# Fitting a minibinder to a greasy helix flanked by charges

The site on this DUF732 domain-containing protein from Mycolicibacterium anyangense posed a mixed chemical problem. Valine, isoleucine and leucine formed a greasy strip along a helix, with arginines and aspartates close on either side. A binder had to cover the strip while leaving those charges either a partner or access to water.

The target sequence: MAVGLMLGFRAAPAEAVEAWECDIMMPAADRIETALNMVSPNGTPFYVAGQLRNALSPLYGLTAPTSVDLRIRSVLVAADIDNSDPYRPASPEQLATDLATARQDLAAVRADCAP

The starting minibinder, 76 residues long: SDDDDKKVKEIAKSMEAAIKRAEKKAEKSKGDKKEIQEDFIDQLKSIVKHVKKYSPKAARKIAKRFNEALGRLFGV

Computed backbone of the complex, before any changes:
Amino acid sequence: MAVGLMLGFRAAPAEAVEAWECDIMMPAADRIETALNMVSPNGTPFYVAGQLRNALSPLYGLTAPTSVDLRIRSVLVAADIDNSDPYRPASPEQLATDLATARQDLAAVRADCAP
Amino acid sequence: SDDDDKKVKEIAKSMEAAIKRAEKKAEKSKGDKKEIQEDFIDQLKSIVKHVKKYSPKAARKIAKRFNEALGRLFGV
């Protein structure tokens, strides 16, 4: 009888994500990924920042921590692109860091909503 | 636990205070920058409304990201 030997089964810490949030979050994640893929250190088209901000509109009001992380970082990437921060314009290093973090947050959202 | 609830409430209160500072900054902004700032403030208010439902670990992570964004977008 091998029952009980599976004690200590390790589950990832869970902030449960409800199916309805994933139904909204996954299409938005796809749109965000499309916009992030247009970001280039050699010059990002001026409309990409607006596309990022528009992709966030359906996520308003979602509560999953991973979606919140993605939303915050996506706004920072958009600001990096169009220099909308008059006090702290983004360096290329800051953009690269924000982009990498946004991709990590995107992956976390997809993992939370994976079947 | 009561300790977890207190931690998350303190985080939420700090985030609310930071939003008020950001609102004052946005009042002085103009044009497209003001619109971007106001939209982000609305997103932050939505987040704070629900932060008390997070674990303390998740709330701290969100608050850290929140504060980073406020510093960069509002200079606060």

All structures and changes in binding described here were computed, and none was measured. A script chose the substitutions, and each design was made from and compared with the best so far, called the reference. Substitutions always refer to the binder.

## Helix 3 and its neighbours

The predicted verdict on Ile62Phe, Phe66Met and Arg72Lys was greatly reduced binding. Binder Ile62 had rested against target Pro65 and Val68, while binder Arg72 had formed salt bridges to target Asp80 and Asp98. The variant could not be placed reliably on the target, and no single substitution could be blamed.

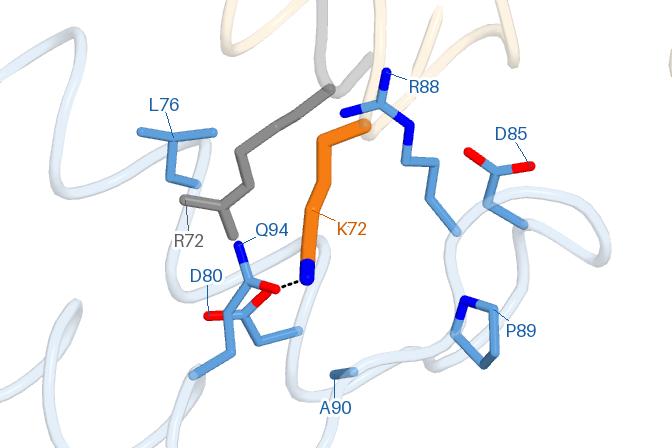
Arg72Lys is shown near target Leu76, Asp80 and Gln94, with the old side chain gray, the new one orange and target residues blue. These views use one predicted model apiece and draw its polar contacts as dashes; the description keeps to bonds found in a majority of the models.

Consider Gly71Glu with Arg72Lys, which sharply worsened predicted binding. Binder Gly71 had made no lasting target contact, and no trustworthy complex emerged to show what glutamate did. Lysine kept the charge at position 72, but may have been less able than arginine's broad guanidinium group to span the aspartates.

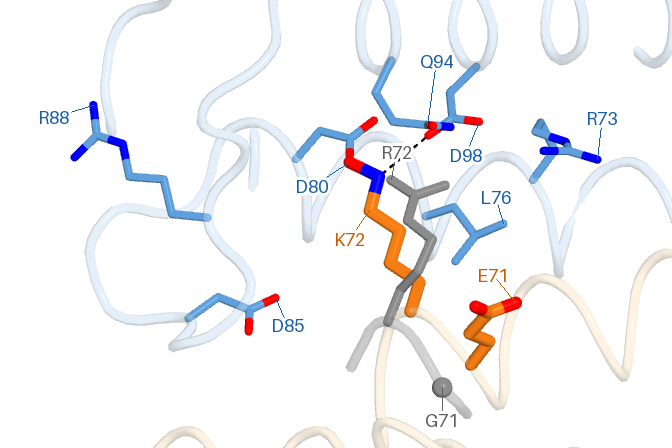
Arg72Lys and Gly71Glu are shown near target Arg73, Asp80 and Asp98.

With Ser46Ala, Glu68Gln and Leu73Tyr, the binder was predicted to grip far worse. These removed a hydroxyl from a residue bonded to the target's Gly61 backbone, neutralized a partner of target Arg73, and enlarged a side chain lying on target Leu76. The new binding geometry was too uncertain to separate their effects.

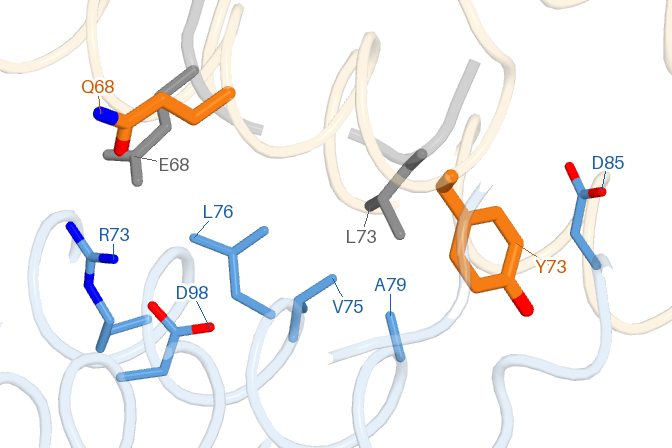
Leu73Tyr and Glu68Gln are shown near target Arg73, Leu76 and Ala79.

For Leu73Val with Phe74Gln, the computed verdict was reduced binding. Leucine had packed against target Leu76, whereas the shorter valine only grazed target Val75, suggesting poorer coverage of the greasy strip. Binder position 74 had no steady partner on the target before or after.

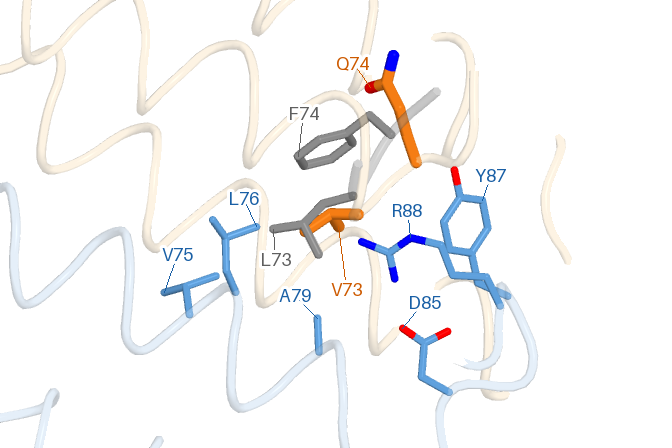
Leu73Val and Phe74Gln are shown near target Val75, Leu76 and Ala79.

Take Tyr54Met with Ala58Lys, which weakened modelled binding. The tyrosine, in the loop before helix 3, had lain against target Thr63 and Pro65 and hydrogen-bonded to the threonine's backbone. Methionine kept only the threonine packing, while the new lysine met the proline. Losing the flat ring may have mattered.

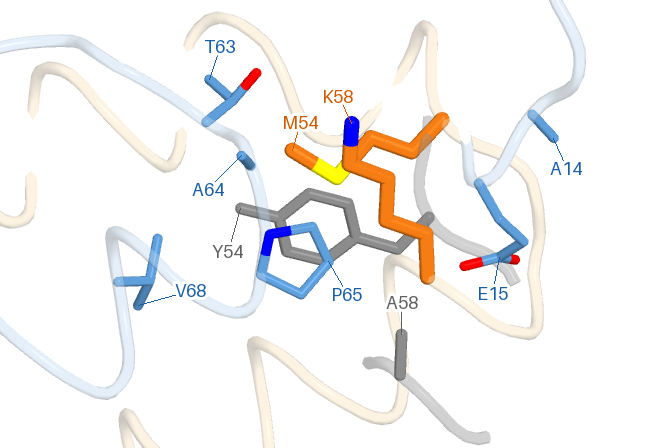
Tyr54Met and Ala58Lys are shown near target Glu15, Thr63 and Pro65.

With Tyr54Phe, Lys61Arg and Arg72Trp, the expected grip was much weaker. Phenylalanine preserved the ring and arginine the charge facing target Asp69, but tryptophan put a bulky neutral group where salt bridges had been. That made it a plausible suspect, though there was no dependable structure to check.

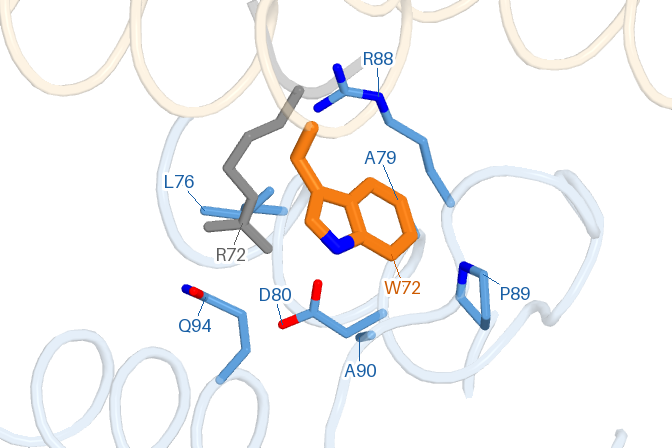
Arg72Trp is shown near target Leu76, Asp80 and Gln94.

The verdict on Arg72Leu alone was a large loss of predicted binding. Leucine could not pair with target Asp80 or Asp98, and the binder no longer settled into a convincing position. This isolated Arg72 as important to the starting design, probably through its charge and reach.

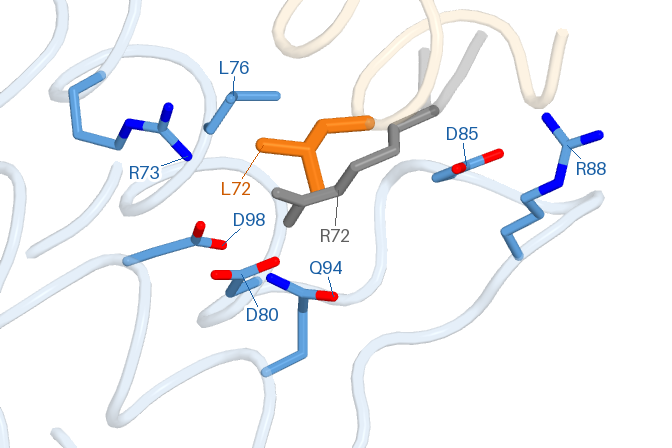
Arg72Leu is laid onto the earlier design's pose, near target Leu76, Asp80 and Asp98.

Consider Asp42Glu with Glu68Lys, which also made computed binding far worse. Binder Asp42 had only brushed target Tyr60, but binder Glu68 had paired with target Arg73. Reversing that charge could have turned attraction into repulsion, although the variant's placement was unreliable. The starting design remained the reference.

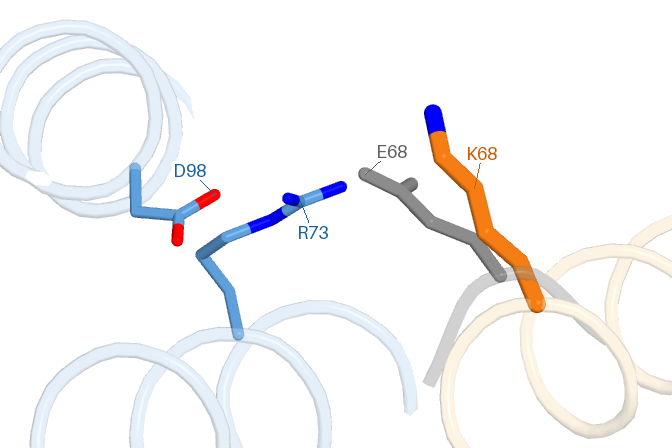
Glu68Lys is shown near target Arg73 and Asp98.

With Phe66Ala, the binder was predicted to grip far better. Both side chains merely skimmed target Ile72, so the contacts did not explain the gain. Removing the large ring may have let the binder's helices sit more comfortably. This design became the reference.

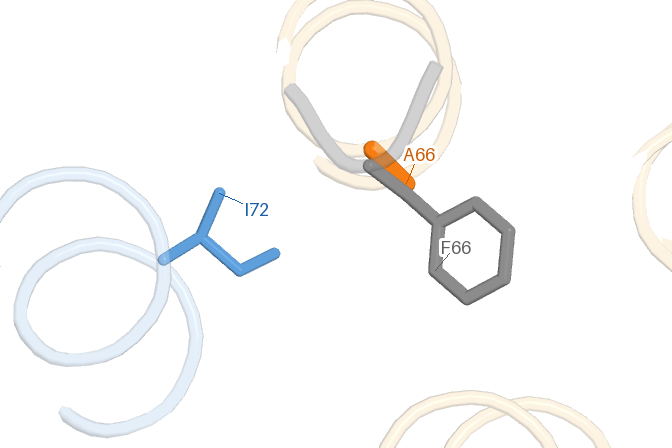
Phe66Ala is shown beside target Ile72.

## Helix 2, the loop and the start of helix 3

The modelled verdict on Ile36Asp with Lys61Arg was improved binding. On helix 2, isoleucine had simply leaned on target Arg53; aspartate kept that contact and added a salt bridge, despite the nearby negative charge of target Asp82. Binder Arg61 retained lysine's bridge to target Asp69. The added charge pair was a likely contributor, and both substitutions were carried forward.

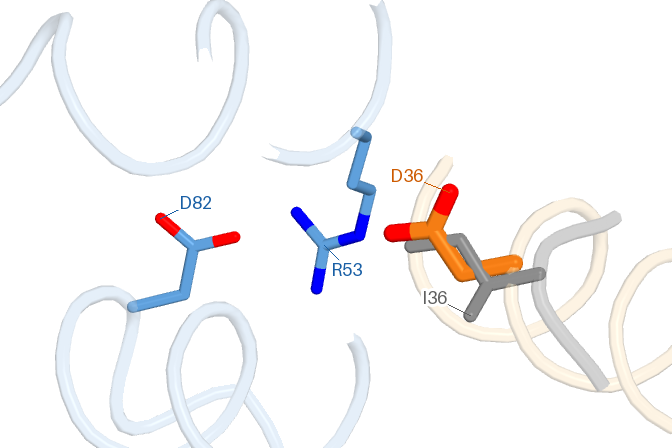
Ile36Asp is shown near target Arg53 and Asp82.

Take Ile62Met, which greatly worsened predicted binding. Methionine touched the same target residues, Pro65 and Val68, but binder Ala58 lost contact with that proline, and binder Arg72 came near the like charge of target Arg88. The stiffer, branched isoleucine may have seated helix 3 more precisely.

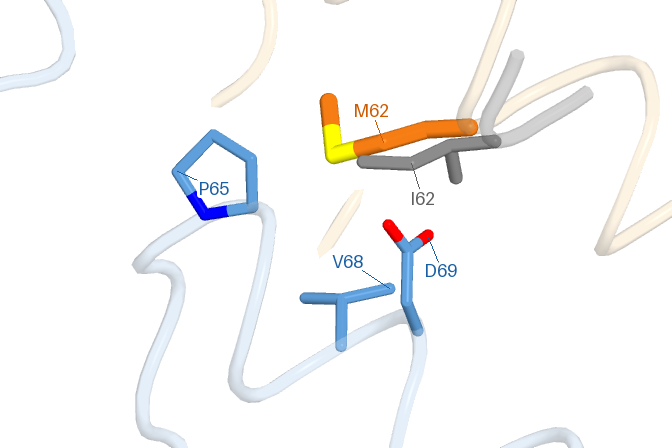
Ile62Met is shown near target Pro65, Val68 and Asp69.

With Gln43Glu and Tyr54Phe, the computed grip stayed about the same. Binder position 43 traded packing against target Tyr60 for a salt bridge to target Arg71. Phenylalanine lost the backbone hydrogen bond but still covered target Thr63 and Pro65. Either the hydroxyl mattered little or the changes offset each other; neither was kept.

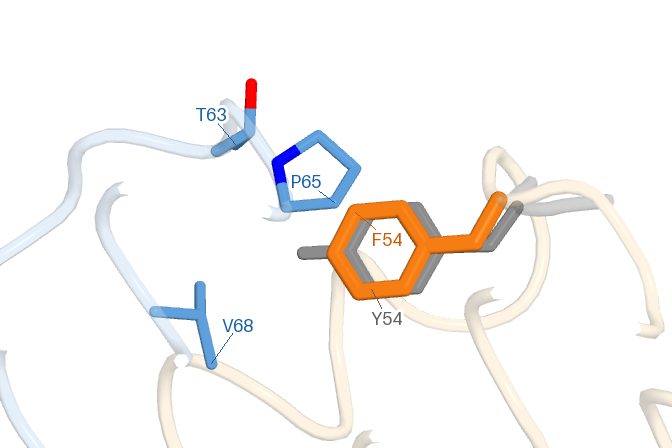
Tyr54Phe is shown near target Thr63, Pro65 and Val68.

The predicted verdict on Lys33Tyr, Phe40Ile and Ala66Val was much weaker binding. Tyrosine spread over target Ser84, Asp85 and Pro86, a loop that lysine had hardly reached. However, binder position 40 lost target Ile72, and binder Arg65 lost its bridge to target Asp105. Renewed bulk at binder position 66 may also have hurt, though valine, like alanine, scarcely met the target.

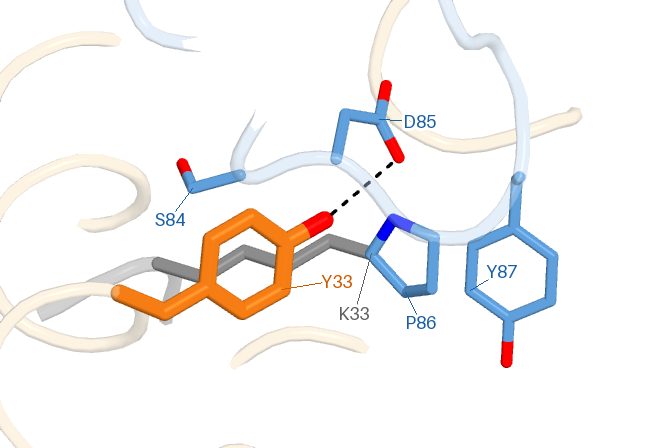
Lys33Tyr is shown near target Ser84, Asp85 and Pro86.

Consider Leu44Tyr with Tyr54Trp, which cut modelled binding severely. Tryptophan kept tyrosine's contacts and added target Val68. Meanwhile, binder positions 40 and 44 both lost touch with target Ile72, and binder Asp36 lost its bridge to target Arg53. Perhaps the larger rings displaced helix 2.

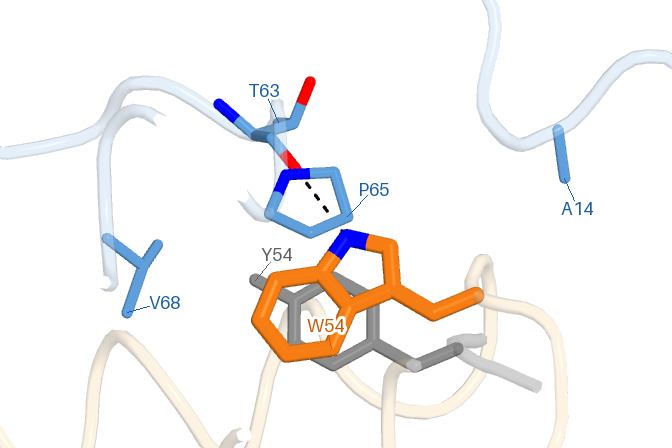
Tyr54Trp is shown near target Thr63, Pro65 and Val68.

With Phe40Leu, Ser46Asp and Ala58Val, the binder was expected to grip better. In the reference, binder Ser46 no longer had a steady target contact. Aspartate there lay against target Tyr60, hydrogen-bonded to the target's Gly61 backbone and paired with target Arg71, a plausible home for a short acid. Binder Leu40 kept target Val75 but gave up Ile72, and binder Val58 stayed on target Pro65. All three entered the reference, their separate contributions unknown.

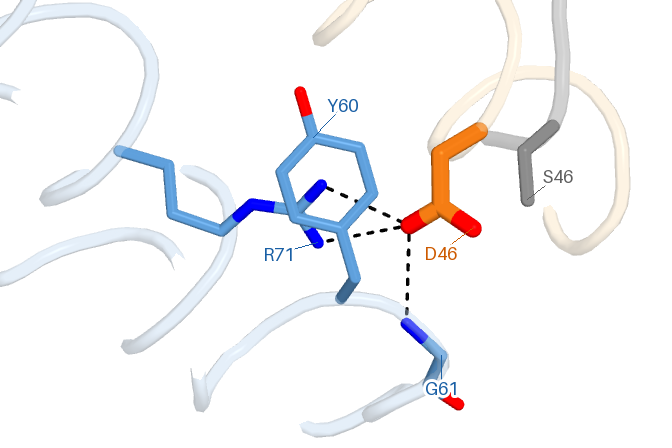
Ser46Asp is shown near target Tyr60, Gly61 and Arg71.

## The charged flanks and the strip between them

The verdict on Asp39Ile was essentially unchanged predicted binding. Isoleucine still rested on target Arg53 but gave up the salt bridge. Binder Glu35 and Asp36 also paired with that arginine, which may have made this acid dispensable. The reference kept its aspartate.

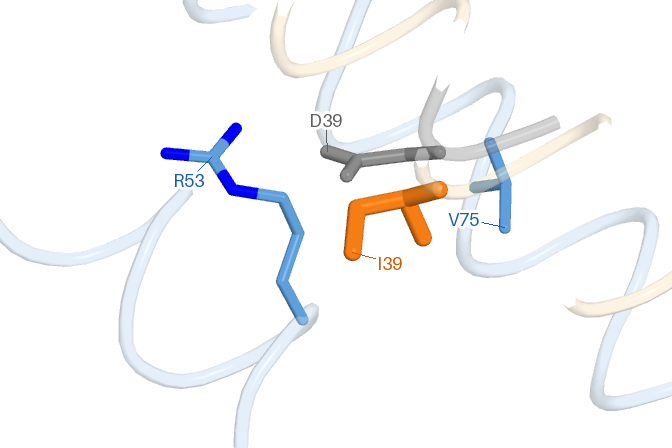
Asp39Ile is shown near target Arg53 and Val75.

Take Arg65Lys, which left computed binding about where it was. On helix 3, lysine held on to target Asp69 and lost the bridge to target Asp105, but also escaped the like charge of target Arg73. Those effects may have cancelled, and the substitution was not adopted.

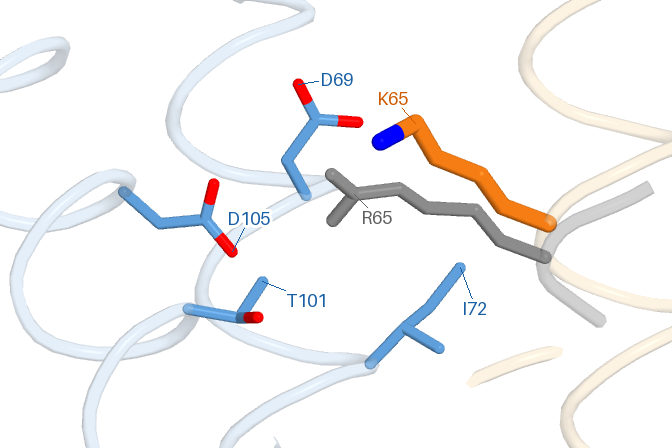
Arg65Lys is shown near target Asp69, Ile72 and Asp105.

With Glu68His and Arg72Met, the modelled grip was about the same. The salt bridges to target Arg73, Asp80 and Asp98 disappeared, leaving histidine in glancing contact and methionine against target Gln94. Binder Arg72 was therefore not always essential. Improvements elsewhere may have reduced reliance on it, or this particular pair may have compensated. The reference was unchanged.

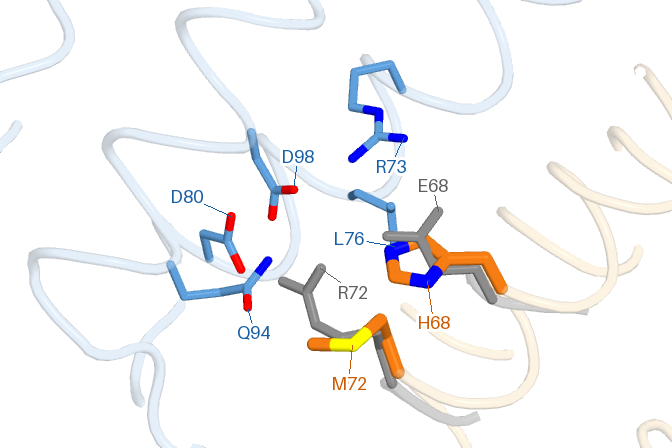
Arg72Met and Glu68His are shown near target Arg73, Asp80, Gln94 and Asp98.

The predicted verdict on Leu44Lys with Ala69Ser was a steep fall in binding. Binder Leu44 had covered target Ile72, and binder Ala69 had sat on target Leu76. No credible complex emerged, but burying a charge and a hydroxyl against those greasy side chains would probably have been costly.

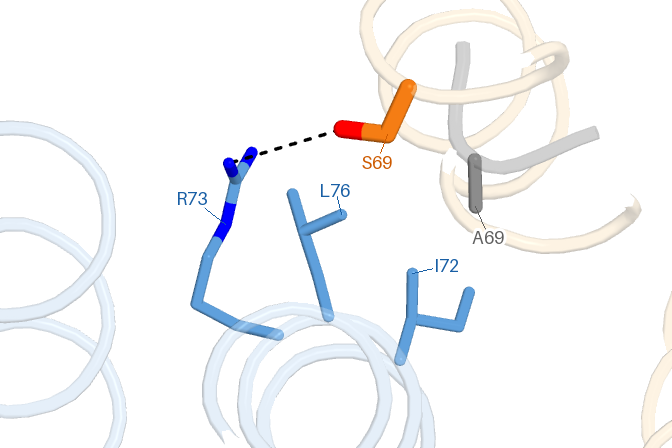
Ala69Ser is shown near target Ile72, Arg73 and Leu76.

## The whole interface

The best design carried Ile36Asp, Phe40Leu, Ser46Asp, Ala58Val, Lys61Arg and Phe66Ala. Its interface was modelled with confidence, and it was predicted to bind far better than the start.

Its sequence: SDDDDKKVKEIAKSMEAAIKRAEKKAEKSKGDKKEDQEDLIDQLKDIVKHVKKYSPKVARRIAKRANEALGRLFGV

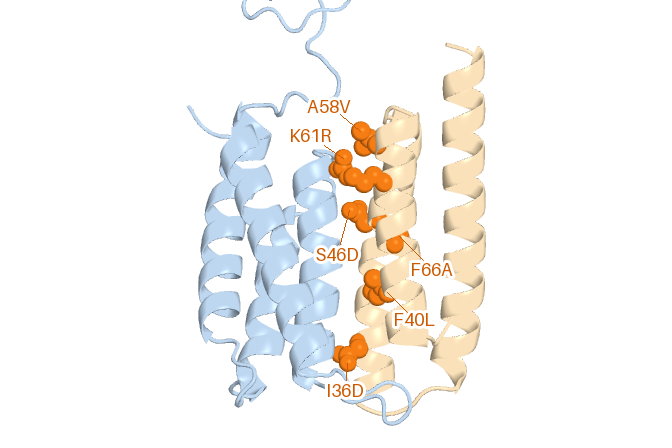
The final complex is shown with the target pale blue, the binder pale orange and side chains that differ from the start as orange spheres.

The predictions favored modestly sized nonpolar side chains in the middle: binder Leu40, Leu44, Ile47, Val58, Ile62, Ala69 and Leu73 covered the target's strip from Pro65 to Ala79. The clearest evidence, from single substitutions, was for alanine over phenylalanine at binder position 66 and isoleucine over methionine at 62. Tyrosine, or perhaps phenylalanine, at binder position 54 suited target Thr63 and Pro65.

Around that strip, the predictions favored complementary charges: acids at binder positions 36 and 46 for target Arg53 and Arg71, and bases at 61 and 65 for target Asp69. Binder Glu68 facing target Arg73, and binder Arg72 facing target Asp80 and Asp98, were the safer choices, although the improved design tolerated one replacement of that pair.

Designs fared worse in the predictions when they put polar groups on the strip, large rings at binder positions 44, 62 or 73, or a positive charge at 68. Those substitutions all came with others, so they are cautions rather than firm rules.